Student: The target is an ArsR family transcriptional regulator from Eubacteriales, possibly just one domain: MNNLLLDTNTTQKVRKYIPKKEVLSGLADFFSIFSDATRMKIISALTITEMCVTDISEILGINQTTVSHQLKIMRQAGVVGFRREGKILFYFVTSPIVENVMLNGVVYLGY

The starting binder is an antibody Fv: VH: QVQLVQSGAEVKKPGASVKVSCKASGYTSTVYIMNWVRQAPGQGLEWMGLIFSNGAGTNYAQKLQGRVTMTTDTSTSTAYMELRSLRSDDTAVYYCARLELNPLHLYWGQGTLVTVSS VL: DIQMTQSPSSLSASVGDRVTITCKASQNVNKKLGWYQQKPGKAPKRLIYSASTLQSGVPSRFSGSGSGTEFTLTISNLQPEDFATYYCQQKANFPFTFGQGTKLEIK

Computed backbone of the complex, before any changes:
Amino acid sequence: MNNLLLDTNTTQKVRKYIPKKEVLSGLADFFSIFSDATRMKIISALTITEMCVTDISEILGINQTTVSHQLKIMRQAGVVGFRREGKILFYFVTSPIVENVMLNGVVYLGY
Amino acid sequence: QVQLVQSGAEVKKPGASVKVSCKASGYTSTVYIMNWVRQAPGQGLEWMGLIFSNGAGTNYAQKLQGRVTMTTDTSTSTAYMELRSLRSDDTAVYYCARLELNPLHLYWGQGTLVTVSS
Amino acid sequence: DIQMTQSPSSLSASVGDRVTITCKASQNVNKKLGWYQQKPGKAPKRLIYSASTLQSGVPSRFSGSGSGTEFTLTISNLQPEDFATYYCQQKANFPFTFGQGTKLEIK
């Protein structure tokens, strides 16, 4: 016997409208980018202007190895991209949607 | 410090529109949230809505939905609030309130009196 | 809309007193609550955000507490410059509603 507190109609609505596993995994992977304070600091800087690893490191006070590692994670997720100018890679945020996620977070937190 | 200077007082007739400007100067970032708040004479504060610095994210108080438009102009560091189809109960002082994220601080303009009378 | 009710509506107190202003929300707003001070003819000023965090530059005699539906602004060692109207604002759900205000008069 199934002893749900919800009625049958509500139970069916919930089961029908829960997103499928692939959608939930994609959302979880995307939002995980925003769950790290160091990544949020780098994103905030790149929202202002594109920068190379050296400038990000110097301006934010984060060692270059850490900056490179975080940029790789964010690039693989499609949150940042880069352009090459000679030997230097200039990183940028790929979409204004990234900034909107951050600002919606600020609104949600009630700041 | 950020300073916000709003446009001057306006007198309007019912049915007209008003557009209040809010210009920022000082040490500003390009990433902020602009709120608009109004206060009728002798009354309390009423939140009207907000807009993200990039101009793409807006949220308006439901009672004003359809009558209000908030915009930003990054090139002039100016935010705007337009209220249409004015009524006498729209008479108020209109404030812009800018949330900066570093440091986290809410800065206010001096207010703009809008009087709606026939 | 979330209704914000302040009490008292007005309050008289002497310099040096401790005063308390209460704000009640019609729904749970967690800690997403701000306190604002407004002097006549001036723009409001935010004193406290997130229920208890002082905005930088605000004197430590101001304190906030509470969570959920009931919140308190406390002003210790009341000073002449604290004469003003005080508002709470919830920032849990749109529209971000204010309380009706509490007028603090100095005797």

Where do they meet?

Tutor: Mainly along a helical stretch from Pro96 to Leu109, the Gly110–Tyr111 tail, and a patch around Thr47. Binder residues are marked HC (heavy chain) or LC (light chain), numbered sequentially along each; unmarked residues are the target's. Every structure and outcome here is computed, not measured.

Student: HC Phe52, in CDR-H2, rests against Asn100, Leu103, Asn104 and Val107. Would HC F52Y be a predicted gain or loss?

Tutor: Neither, so the working design, our best so far, stays unchanged. Tyrosine hydrogen-bonds to Asn104 but gives up the Asn100 contact, perhaps an even trade.

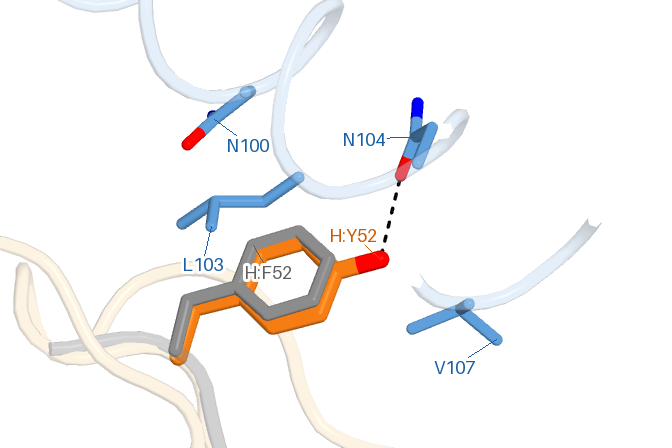
HC F52Y beside Asn100, Leu103, Asn104 and Val107, with the old side chain gray, the new one orange and the target blue. Here and below, any dashes link polar atoms that lie close in one sampled model; the discussion ignores those that don't recur across predictions.

Student: HC Asn54 touches Glu99 and hydrogen-bonds to Asn100. True or false: HC N54S would cost binding.

Tutor: True, predicted binding drops, so we keep asparagine. The variant has no reliable placement on the target, leaving the cause unclear.

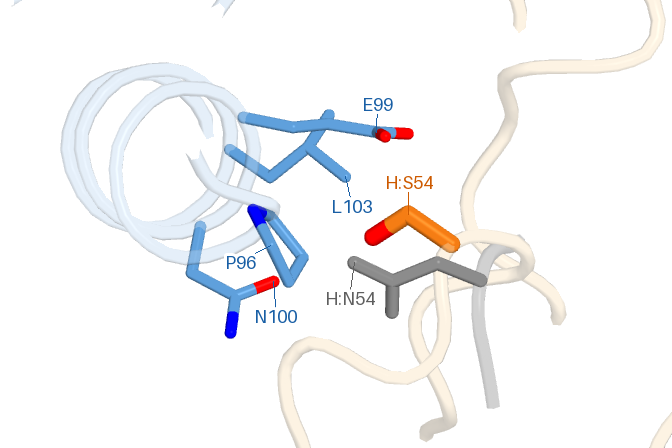
HC N54S, overlaid on the earlier design's pose, near Pro96, Glu99, Asn100 and Leu103.

Student: The next round is HC F52Y/LC K31N/LC N93S. Neither LC residue has a steady target contact. Can you tell me whether this damages the interface?

Tutor: No, predicted binding holds about level, and nothing is carried forward. HC Tyr52 again bonds to Asn104, both LC positions remain disengaged, and LC Phe96 slips off Val107.

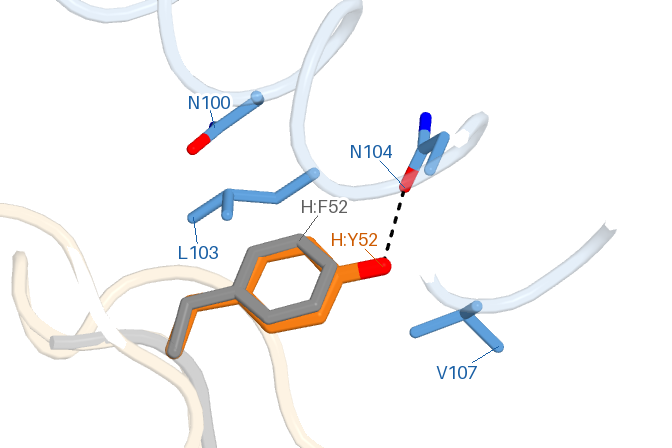
HC F52Y with Asn100, Leu103, Asn104 and Val107.

Student: In CDR-H3, HC Leu99 meets Tyr111 and HC Leu101 meets Val106. Gain or loss for HC F52I/L99V/L101Y?

Tutor: A large predicted loss, with no dependable pose, so we discard it. Reshaping three hydrophobic contacts at once may spoil the fit, but no single swap can be blamed.

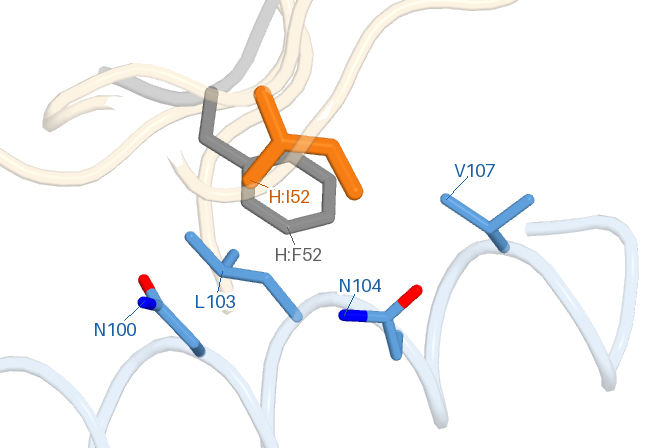
HC F52I with Asn100, Leu103, Asn104 and Val107.

Student: HC His105 has no lasting contact, and LC Ser50, in CDR-L2, only grazes Tyr111. True or false: HC F52Y/HC H105F/LC S50Q would weaken binding.

Tutor: False; predicted binding improves, and this becomes the working design. LC Gln50 lies against Tyr111 and hydrogen-bonds to the Leu109 backbone. HC Tyr52 bonds to Asn104 while retaining Asn100, and HC Phe105 makes no steady contact.

Nearby, HC Leu101 shifts from Val106 to Met102, HC Pro103 and LC Lys91 settle against Tyr111 as HC Leu104 leaves it, and HC Ser53 loses its bond to Glu99. Glutamine's longer reach is a plausible contributor, but this round doesn't isolate it.

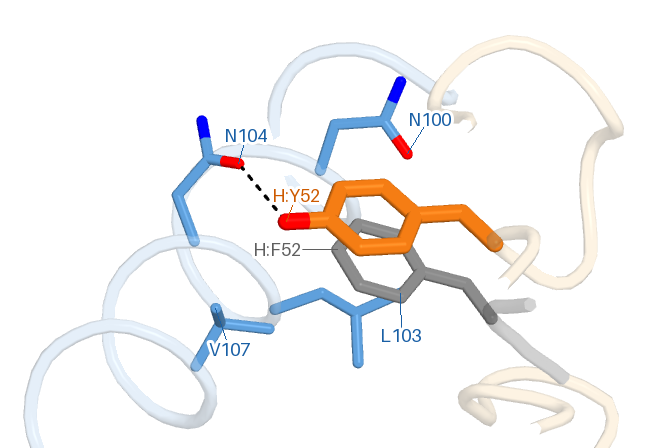
HC F52Y against Asn100, Leu103, Asn104 and Val107.

Student: HC Val31, in CDR-H1, contacts Thr47, Glu99 and Leu103, while HC Pro103 contacts Val106 and Tyr111. Does HC V31S/P103G/F105D harm the interface?

Tutor: Yes, binding is predicted to suffer, so we drop all three. HC Ser31 has only a hydrogen bond to Glu99, HC Gly103 hardly reaches the target, and HC Asp105 stays clear. HC Ile33 picks up Val107, but that probably cannot offset the lost packing and a floppier loop.

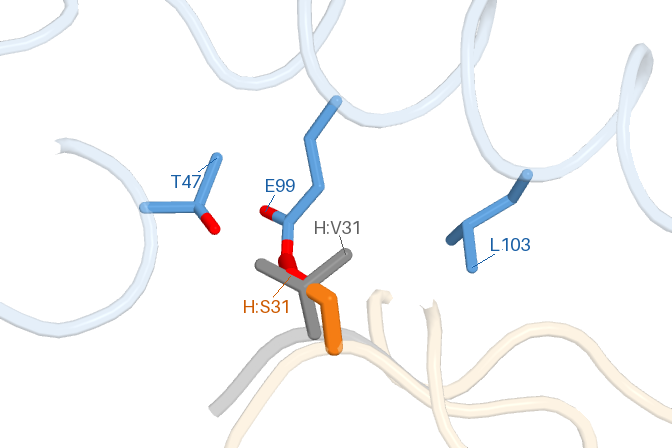
HC V31S with Thr47, Glu99 and Leu103.

Student: HC Ile33 sits on Leu103 and Val106. Would HC I33F be a gain or a loss?

Tutor: A predicted loss, so isoleucine stays. Phenylalanine keeps both partners and adds Val107, so the contacts don't explain it. The ring may be too bulky here.

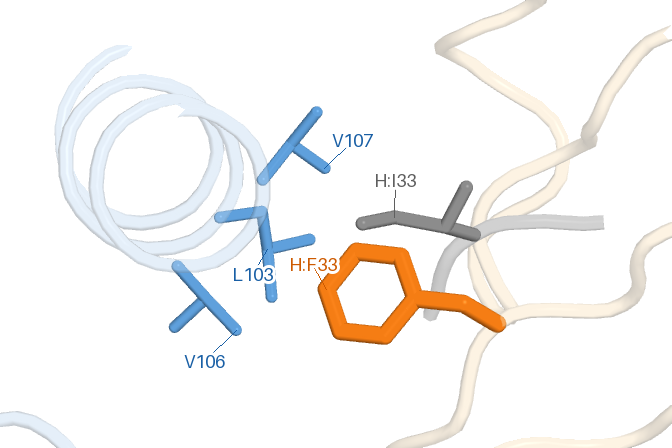
HC I33F with Leu103, Val106 and Val107.

Student: HC Thr28, also in CDR-H1, has no stable partner. True or false: HC T28I would cost binding.

Tutor: False; it gains predicted binding and joins the working design. Isoleucine reaches Ile48, probably extending the hydrophobic interface at its edge.

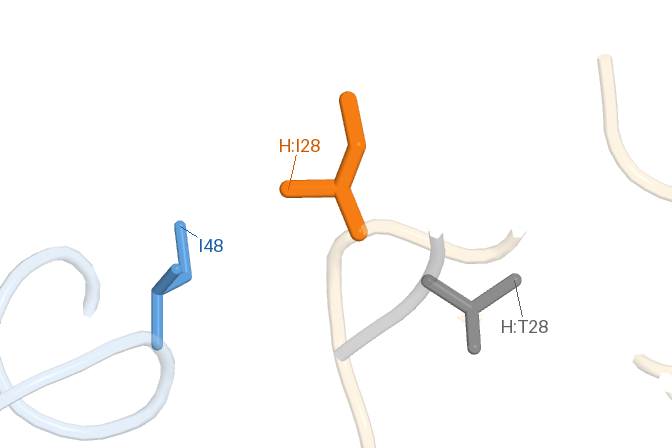
HC T28I beside Ile48.

Student: Back to HC Val31 and its partners Thr47, Glu99 and Leu103. Would HC V31N alone damage the interface?

Tutor: Yes, predicted binding suffers, and valine stays. Asparagine touches and hydrogen-bonds to Glu99 but abandons Thr47 and Leu103, while HC Asn54 loses a contact with Pro96. As with serine, a polar bond seems a poor replacement for nonpolar packing.

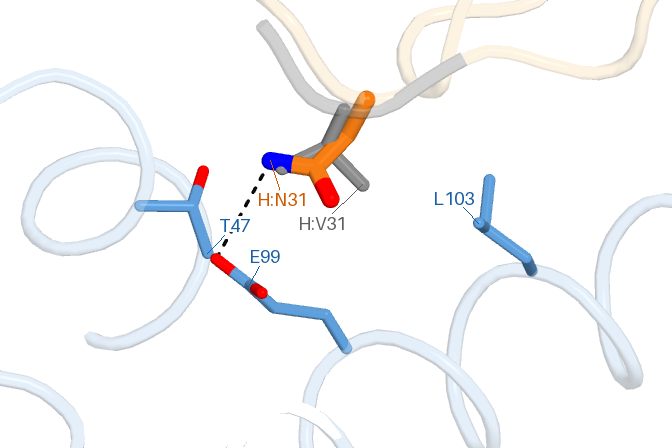
HC V31N with Thr47, Glu99 and Leu103.

Student: LC Lys91, in CDR-L3, lies along Gly110 and Tyr111 and hydrogen-bonds to the Tyr111 backbone. Gain or loss for LC K91N?

Tutor: A large predicted loss, so we keep lysine. Asparagine retains only Gly110. It is probably too short to hold Tyr111, and it lacks a positive charge that could suit the chain's end.

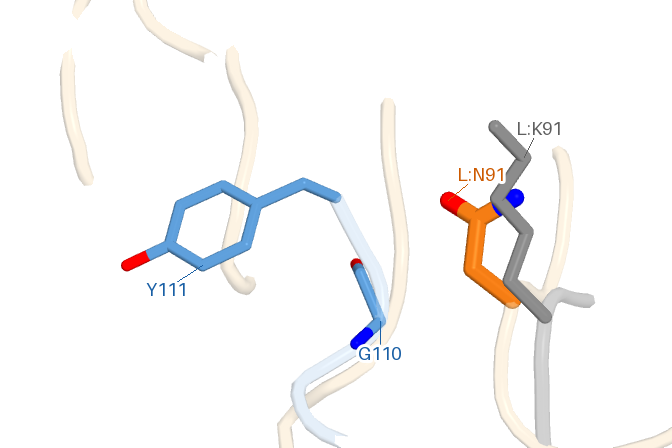
LC K91N with Gly110 and Tyr111.

Student: HC Asn54 now touches Pro96 and bonds to Asn100, HC Leu104 has no steady contact, and LC Phe94 rests on Val107. True or false: HC N54S/HC L104K/LC F94Y would reduce binding.

Tutor: False; predicted binding rises, and all three enter the working design. HC Ser54 keeps the Asn100 bond, HC Lys104 is unengaged, and LC Tyr94 only brushes Val107. LC Gln50 adds a bond to the Gly110 backbone, which may help. HC N54S alone hurt the starting design, so either its surroundings matter or its companions outweigh it.

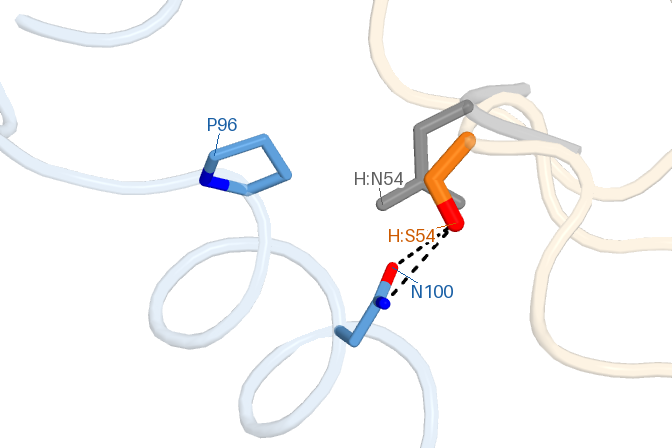
HC N54S near Pro96 and Asn100.

Student: With HC Ser54 bonded to Asn100, can you say whether HC S54K harms the interface?

Tutor: Yes, binding is expected to fall, so serine remains. Lysine forms a salt bridge with Glu99, touches Pro96 and bonds to Asn100 through its own backbone. However, HC Ile28 loses Ile48 and HC Tyr52 loses Asn100, suggesting that the long side chain disturbs nearby packing.

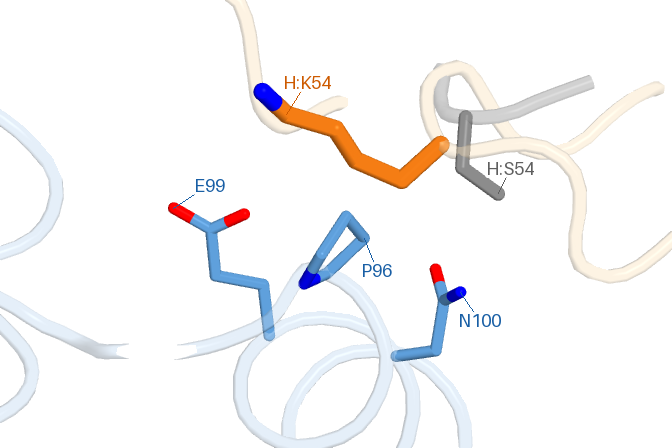
HC S54K with Pro96, Glu99 and Asn100.

Student: HC Tyr32 just skims Leu103. Would HC Y32S be a gain or a loss?

Tutor: A predicted loss, and tyrosine stays. Serine skims Leu103 too, so target contacts offer no explanation. The ring may brace CDR-H1, positioning its neighbours.

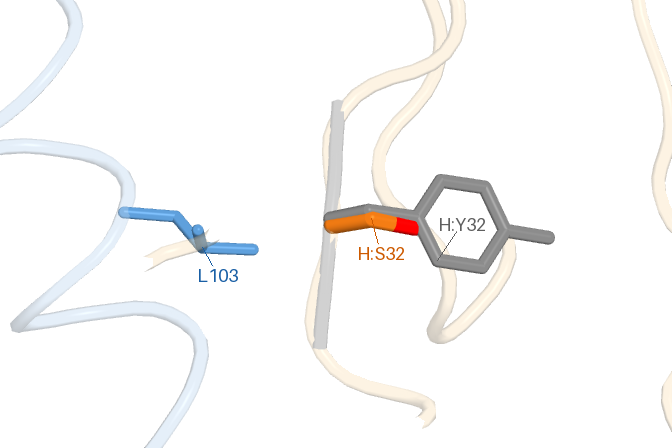
HC Y32S near Leu103.

Student: HC Thr58, in CDR-H2, makes no persistent contact. True or false: HC T58P would cost binding.

Tutor: False; predicted binding improves, and the working design takes it. Proline has no steady target contact either, so the benefit is presumably indirect, perhaps a stiffer loop.

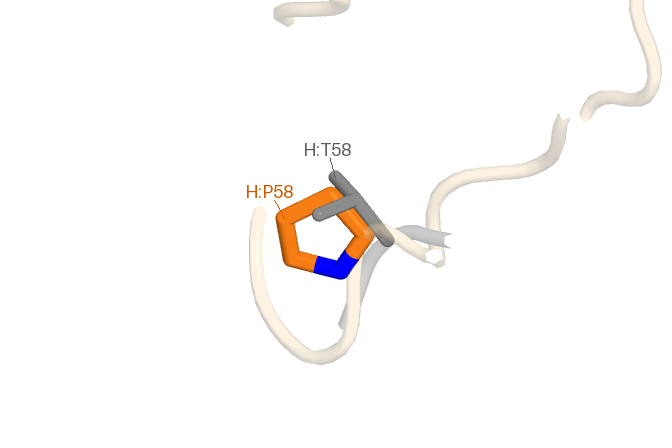
HC T58P, with no target residue close enough to draw.

Student: LC Tyr94 only brushes Val107. Does LC Y94S damage the interface?

Tutor: No, predicted binding holds, and the working design is unchanged. Serine loses that faint contact, which apparently contributes little.

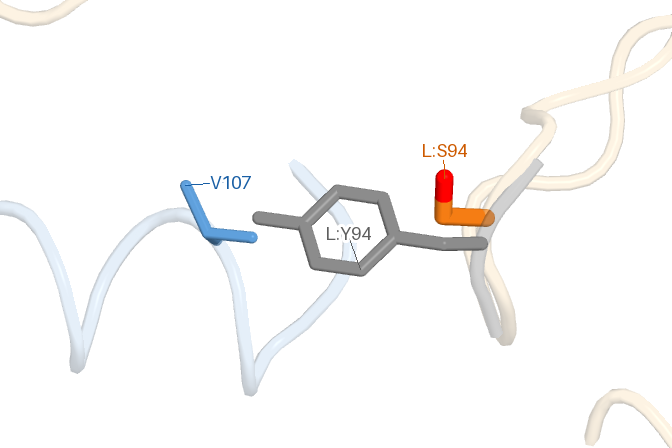
LC Y94S near Val107.

Student: Which design comes out best overall?

Tutor: The one carrying HC T28I/F52Y/N54S/T58P/L104K/H105F and LC S50Q/F94Y. It is predicted to bind far better than the start, with a confidently modelled interface: VH: QVQLVQSGAEVKKPGASVKVSCKASGYISTVYIMNWVRQAPGQGLEWMGLIYSSGAGPNYAQKLQGRVTMTTDTSTSTAYMELRSLRSDDTAVYYCARLELNPKFLYWGQGTLVTVSS VL: DIQMTQSPSSLSASVGDRVTITCKASQNVNKKLGWYQQKPGKAPKRLIYQASTLQSGVPSRFSGSGSGTEFTLTISNLQPEDFATYYCQQKANYPFTFGQGTKLEIK

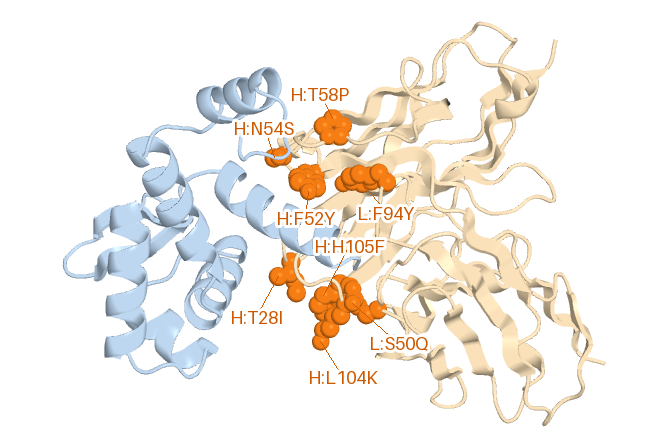
The final complex, with the target pale blue, the binder pale orange and side chains that differ from the start as orange spheres.

Student: So what does this target want from a binder?

Tutor: The predictions favor compact hydrophobic side chains against the helices: HC Ile28 on Ile48, HC Val31 on Thr47 and Leu103, and HC Ile33 on Leu103, Val106 and Val107. Phenylalanine and tyrosine both suit HC 52, while HC 54 accommodates a small polar partner for Asn100, depending on context. Away from the main contacts, they favor HC Tyr32 and HC Pro58.

At the tail, they favor long side chains that donate hydrogen bonds to the backbone, above all LC Lys91. LC Gln50 and LC Lys32 bond similarly, though neither is tested alone. HC Leu99, HC Pro103 and LC Tyr49 surround Tyr111, while LC 94 tolerates a small residue.

The predictions argue against polar residues at HC 31, phenylalanine at HC 33, lysine at HC 54, and shortening HC Tyr32 or LC Lys91. Here, no new bond to Glu99 makes up for the packing lost with it.